Side-chain swaps in a minibinder against a DUF427 domain-containing protein

The starting design is a helical minibinder of 65 residues that rests mainly on its third helix and the flanking loops. Its target is a DUF427 domain-containing protein from the Terrabacteria group. All structures and binding outcomes here come from computation, not from experiment.

Target sequence: MRAEAGGRTVRSLTARRSRPAHTDGVKLPAPVPAGPGQESVWAYPRPPRLERTHRHLEIWLGGQRIAATSGAYRVLETSHPPTYYLPPLAFAPGVLERAAGASTCEWKGEATYWTVRGGAAVAVAAAWSYEAPTPAFRDMAGFVAVYAGRMDDCRVDGERVVPQPGAFYGGWITGDVVGPFKGEPGSAGW

Starting binder: NQKAEELLQNPEALRAFAAEFLEQAPGLDDDELEMGAIAFLAEKGVDYTNKELLRRVKEEYKRQQ

Predicted structure:
């Protein structure tokens, strides 16, 4: 849990990302050290980076596996667990229905929304894609991300995902990713 | 829809709605806030395409933060 005493740390010899200065009243937590096979979200860059992944991803809704792929991307940004973007063809027919609405991300462009259907379940506007992303994110054009907390289950290499705290963040937490994570109470400004 | 209209016409209801949003999704920055507000409205069955409501929810979220 966030502690007010996030404190200054001596910069590590590893390539750990440091927090902003404390003089503006923003308090950043001490990153959890990454062990073997782990990655720290505090070592992720800002602005965000796009990374191809061969991890096997699954999404379940309404008791059905509605998507699966090993050919996805993930977006890495400081303090956030990875957000996974799956090719639209990884979703079973009829699962994705275009929804109204749009939003704009400074780094990625304009988001298109999708309603996600599985079995009898309907998750309105629970997914998004960037159909014409900015150049840095061109390779994931049309790939679809979901709010894991709006699904029954999301999995990475068979491991059940814990949705990023804060309800409406898109990050997928697995045991190989360590925080603390933006979206925890008191994480404003991270 | 009727839920959106009720929120726009009742400042106390809007403040309570934004408070619930803030409690569930604290710390959204400007790049995240619009997506978060759309997601929260959609989850609650409120017309998330209503631009005035979206603007008011975002404003109230920031005021309470």
């Amino acid at each position: 849990m966030r502690a007010e005493a996030g404190g200054r740390t001596v910069r590590s010899l590893t390539a750990r990302r440091s927090r902003p200065a404390h003089t503006d009243g923003v308090k950043l937590p001490a990153p959890v050290p990454a062990g073997p096979g782990q990655e720290s979200v505090w070592a992720y860059p800002r602005p965000p980076r796009l990374e191809r992944t061969h991890r096997h991803l699954e999404i379940w809704l309404g008791g059905q596996r509605i998507a699966a792929t090993s050919g996805a991307y993930r977006v890495l940004e400081t303090s956030h667990p990875p957000t996974y973007y799956l090719p639209p063809l990884a979703f079973a027919p009829g699962v994705l229905e275009r929804a109204a609405g749009a939003s704009t991300c400074e780094w990625k462009g304009e988001a298109t929304y999708w309603t996600v259907r599985g079995g009898a379940a309907v998750a309105v506007a629970a997914a998004w894609s960037y159909e014409a992303p900015t150049p840095a994110f061109r390779d994931m054009a049309g790939f679809v991300a979901v709010y894991a907390g709006r699904m029954d289950d999301c999995r990475v290499d068979g491991e059940r995902v814990v949705p990023q705290p804060g309800a409406f963040y898109g990050g997928w937490i697995t045991g190989d990713v360590v925080g603390p994570f933006k979206g925890e109470p008191g994480s404003a400004g991270w | 829809n009727q839920k959106a209209e009720e929120l726009l016409q009742n400042p106390e209801a809007l403040r309570a709605f934004a408070a619930e949003f803030l409690e569930q999704a604290p710390g959204l920055d400007d790049d995240e806030l619009e997506m978060g507000a759309i997601a929260f409205l959609a989850e609650k069955g409120v017309d998330y395409t209503n631009k005035e409501l979206l603007r008011r929810v975002k404003e109230e979220y920031k005021r309470q933060q």

Binder residues F21, A25, A39, F40 and E43 surround the target's F168, while M35 and I38 lie against target Y113. Binder E32 forms a salt bridge with target K182, and binder Y48 hydrogen-bonds to the backbone of target A100. Each step alters the incumbent, the best design so far, and is compared with it. Swaps always name binder residues.

The first step, G36S, I38V and Y48I, is predicted to weaken binding. V38 still meets target Y113, and S36 only grazes target F168, as glycine did. Lacking a hydroxyl, I48 gives up the hydrogen bond to target A100, and binder M35 leaves Y113. These losses may explain the decline, and the starting design remains the incumbent.

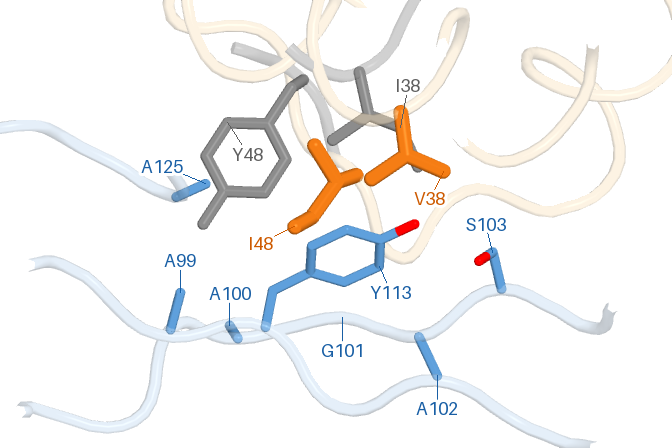
Y48I and I38V near target A100, G101 and Y113, with old side chains in gray, new ones in orange and target residues in blue. Each close-up shows one of several predicted models, with close polar atoms joined by dashes; the text counts only contacts that most of the models share.

Together, L28R, G36T and E43M are predicted to strengthen binding. R28 stays against target Y169, exchanging a backbone hydrogen bond to that residue for a bond to the backbone of target A167. T36 now presses against target F168, and M43 keeps that ring but leaves target R150. Threonine's methyl group and methionine's nonpolar chain plausibly suit an aromatic neighbor, though no single swap can be credited. The binder shifts, bringing A39 and A42 onto target Y113 and moving D31 away from the like-charged target E106. This variant becomes the incumbent.

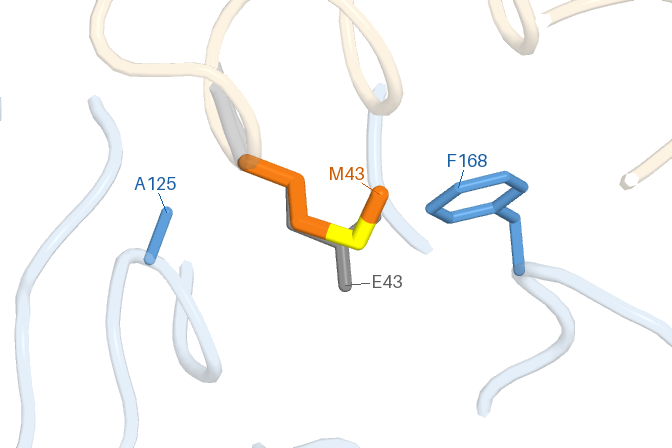
E43M beside target A125 and F168, with the old binder overlaid on the new pose.

With E32K, M35V and I38L, the next step is predicted to weaken binding sharply. The variant cannot be placed reliably, so only the old contacts offer clues. Binder E32 had a hydrogen bond to target Y169 and a salt bridge to K182, which a lysine would be expected to repel. The other swaps reshape side chains that met target A5 through R8 and Y113.

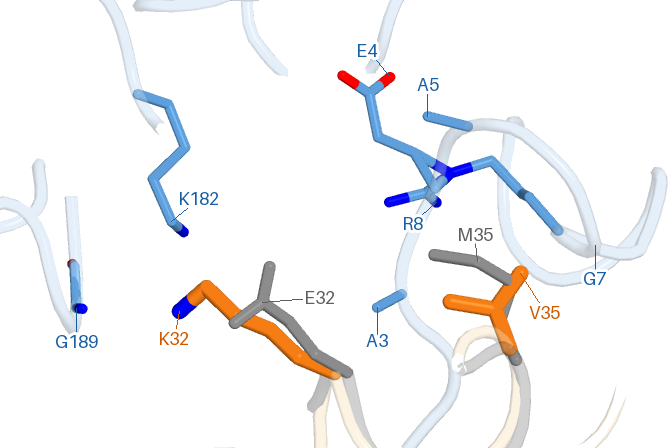
M35V and E32K near target A5, R8 and K182, with the variant overlaid on the incumbent's pose.

R28F, D31S and E32Q are predicted to weaken binding greatly. F28 touches target Y169 but has no side-chain donor for the A167 backbone, and neutral Q32 loses both Y169 and K182. S31 merely brushes the target loop from T104 to W107. The binder moves, taking A39 and A42 off target Y113.

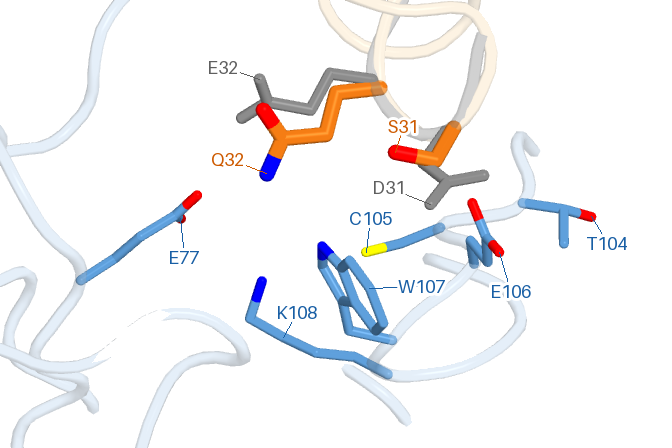
D31S and E32Q near target T104 through K108, with the old binder overlaid on the new pose.

Combining F40W, A42R and T49A is predicted to weaken binding substantially, and leaves the pose uncertain. Binder F40 lay against target F168 and A42 against Y113, so larger side chains may crowd both rings. T49 had little contact to lose.

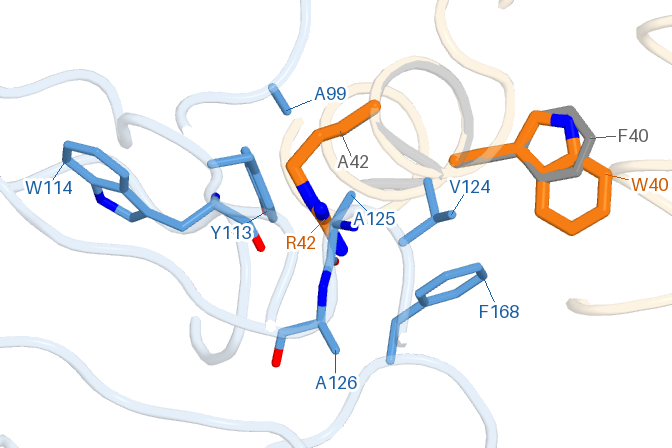
A42R and F40W near target Y113, A125 and F168, with the variant overlaid on the incumbent's pose.

R15K, R28L and I38V are predicted to weaken binding markedly. Position 15 stays essentially out of the interface, and V38 retains target Y113. L28 keeps target Y169 but drops the A167 hydrogen bond. As the binder shifts, E32 loses its bond to Y169, A39 and A42 leave Y113, and D29 approaches the like-charged target E77. Arginine at 28 may therefore help hold the wider arrangement.

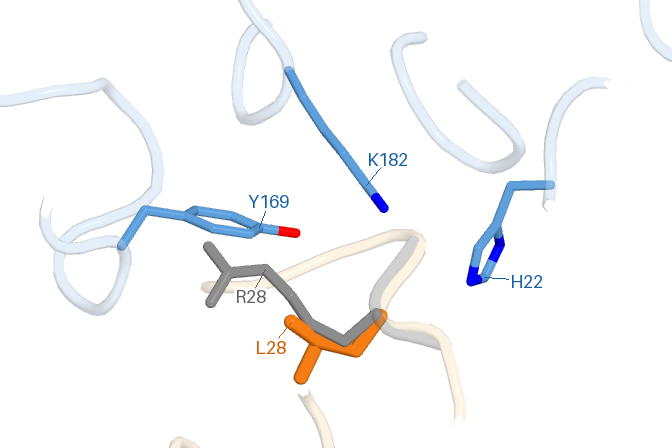
R28L near target H22, Y169 and K182, with the old binder overlaid on the new pose.

The step to R28V, M35S and A42E is predicted to weaken binding severely, with no dependable placement. Valine cannot supply the arginine's hydrogen bond, serine shortens a side chain that reached target A5 through R8, and glutamate puts a charge where alanine met target Y113. Their separate effects are unresolved.

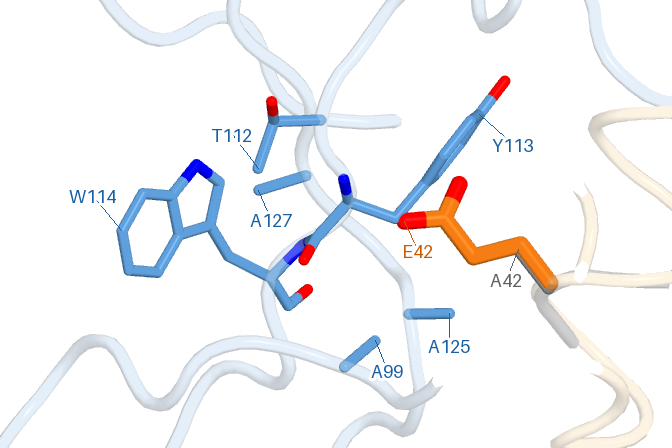
A42E near target Y113, W114 and A125, with the variant overlaid on the incumbent's pose.

R28I with A39S is predicted to weaken binding. I28 replaces the bond to target A167 with a backbone hydrogen bond to Y169, while the more polar S39 keeps target F168 but trades Y113 for Y147. The shifted binder gains backbone hydrogen bonds through Q24, P26 and G27. These apparently fail to offset E32 losing target Y169 and K182, and A42 losing Y113.

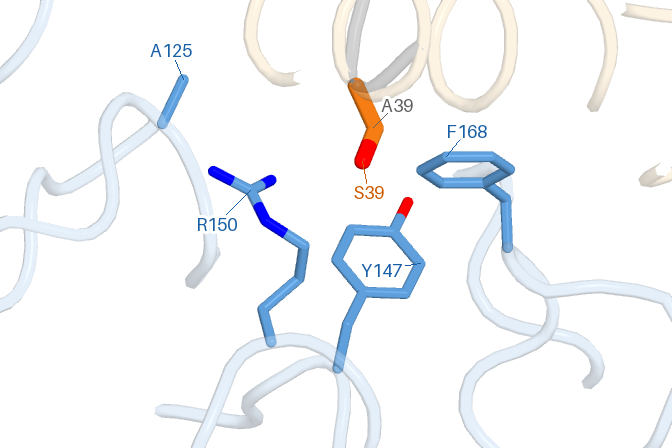
A39S near target Y147, R150 and F168, with the old binder overlaid on the new pose.

Pairing E32L and F40L is predicted to weaken binding by a wide margin, and no trustworthy pose emerges. Leucine at 32 can form neither the salt bridge nor the hydrogen bond, and at 40 it offers target F168 less surface than an aromatic ring.

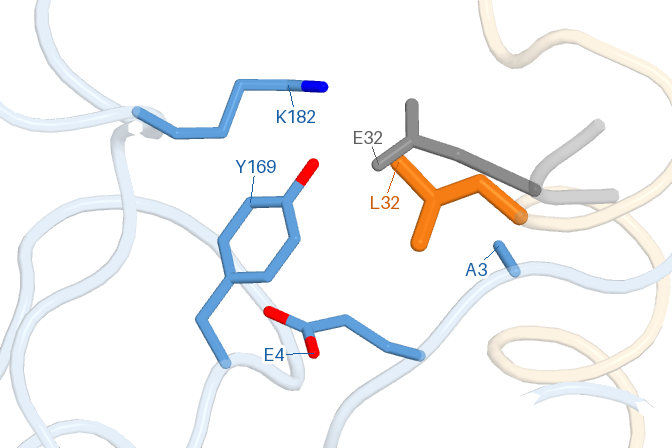
E32L near target Y169 and K182, with the variant overlaid on the incumbent's pose.

E32R and A42G are likewise predicted to weaken binding sharply, again without a settled pose. Arginine reverses the charge facing target K182, while glycine removes the methyl group that met target Y113 and may loosen the binder's helix.

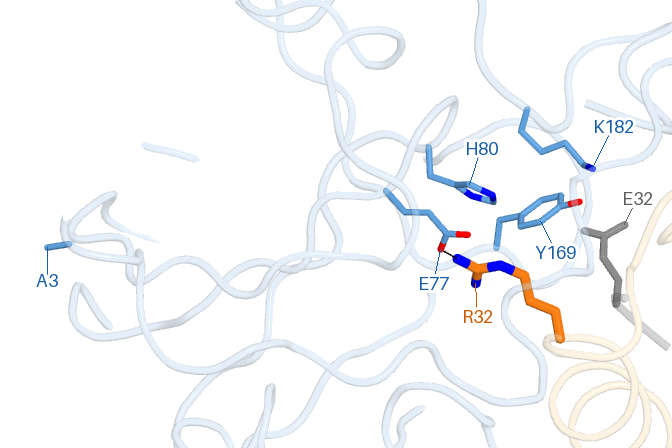
E32R near target E77, H80, Y169 and K182.

Q24I plus R28I is predicted to weaken binding greatly. I24 makes fuller contact with target F168 than glutamine did, but I28 loses the A167 hydrogen bond and the binder moves. Although binder D29 picks up target K182, E32 loses both K182 and Y169. Binder D31 and E32 end up near target E106 and E77, respectively, where repulsion is likely.

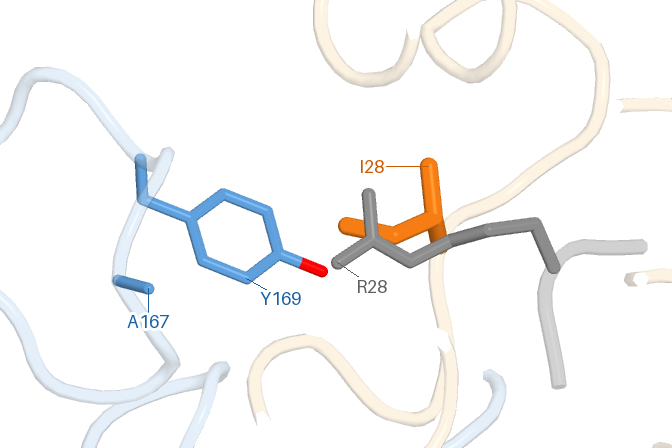
R28I beside target A167 and Y169.

I38F and D47R are predicted to weaken binding substantially. F38 reaches target W107 as well as Y113, and position 47 moves from target G101 to A100. In the altered pose, however, binder Y48 loses target A102 and Y113, including its hydrogen bond to the Y113 backbone. The added contact seems a poor exchange for that anchor.

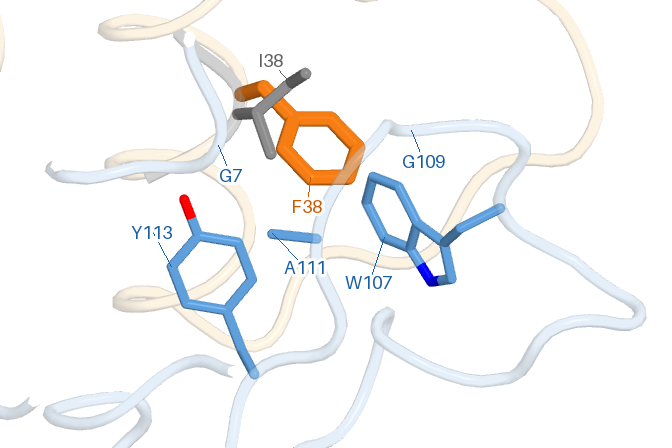
I38F near target W107, A111 and Y113.

Q24E, R28L and M43E, which restore two starting residues, are predicted to weaken binding markedly. E24 only skims target G166 through F168, and E43 regains target R150, but L28 forfeits the A167 bond. Binder E32 loses its bond to target Y169, A39 leaves Y113, and D31 returns beside the acidic E106, undoing much of the incumbent's arrangement.

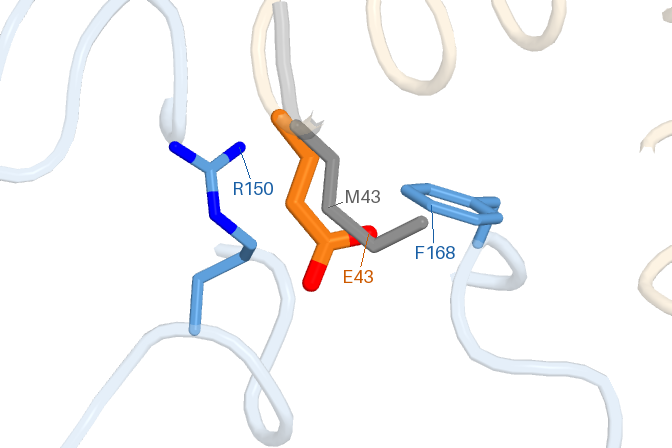
M43E beside target R150 and F168, with the old binder overlaid on the new pose.

D31W, E32M and Y48F are predicted to weaken binding severely, leaving the binder's position unresolved. Binder D31 had hardly any contact. The other swaps remove the carboxylate that paired with target K182 and the hydroxyl that presumably bonded to the Y113 backbone.

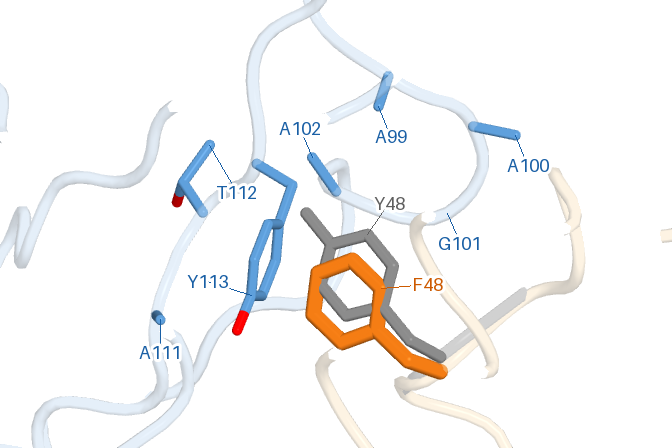
Y48F near target A100, A102 and Y113, with the variant overlaid on the incumbent's pose.

D31W with M35S is predicted to strengthen binding. Whereas aspartate just brushed target M1 and R2, the broad ring of W31 lies against target S18, R19, P20 and G189. S35 gives up methionine's contacts with target A5 through R8 and only grazes Y113, perhaps leaving room for the binder to settle. In the new pose, binder D29 gains a salt bridge to target K182 and a hydrogen bond to the G189 backbone. Both swaps appeared earlier in poorer variants, so their value evidently depends on the accompanying changes. The pair is carried into the new incumbent.

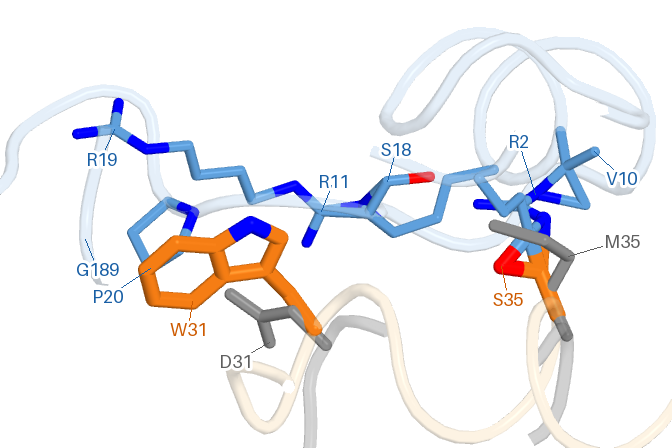
D31W and M35S near target S18, R19, P20 and G189.

E34R, A42M and Y48D are predicted to weaken binding greatly, and yield no reliable pose. Binder E34 sat near the like-charged target E110 but formed a salt bridge with R16, which arginine would probably repel. M42 adds bulk beside target Y113, and D48 removes the ring that lay against it.

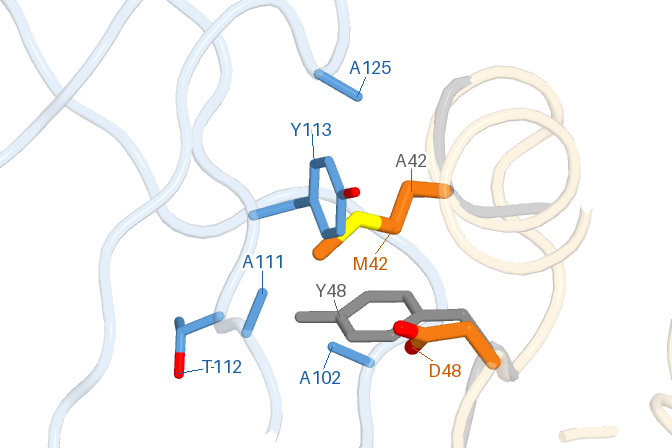
A42M and Y48D near target A102, Y113 and A125, with the variant overlaid on the incumbent's pose.

The best design overall carries L28R, D31W, M35S, G36T and E43M. Its interface is modelled with confidence, and its predicted binding is far stronger than that of the start.

Final binder: NQKAEELLQNPEALRAFAAEFLEQAPGRDDWELESTAIAFLAMKGVDYTNKELLRRVKEEYKRQQ

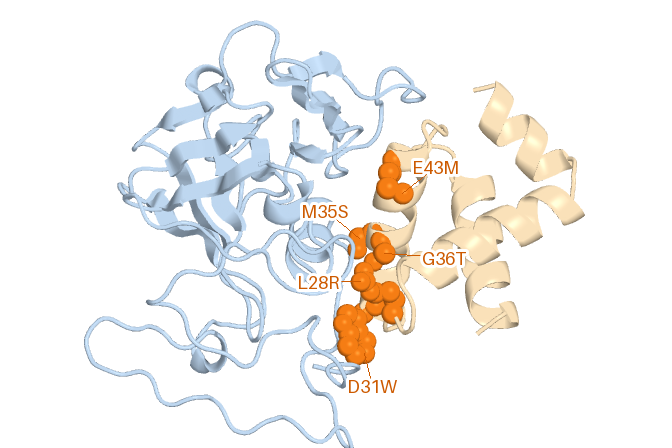
The final complex, with the target in pale blue, the binder in pale orange and side chains that differ from the start as orange spheres.

Because swaps always came in groups, the preferences at each position are inferences. The predictions favor largely nonpolar cover for the target's exposed aromatic rings. Binder A25, T36, A39, F40 and M43 surround F168; binder I38, A39, A42 and Y48 meet Y113; and binder I38, T49, K51 and L54 meet W107. Alanine appears to suit positions 39 and 42, and tryptophan at 31, paired with serine at 35, extends the interface to target S18 through P20.

The favored polar anchors are binder R28 for the target's A167 backbone, E32 for Y169 and K182, D29 for K182 and G189, E34 for R16, and Y48 for the Y113 backbone. Every variant replacing R28, E32, I38, F40, A42 or Y48 is predicted to bind more weakly than its incumbent. The predictions chiefly argue against losing the negative charge at 32, placing bulk or charge at 42, and trading hydrogen-bonding side chains at 28 or 48 for purely hydrophobic ones.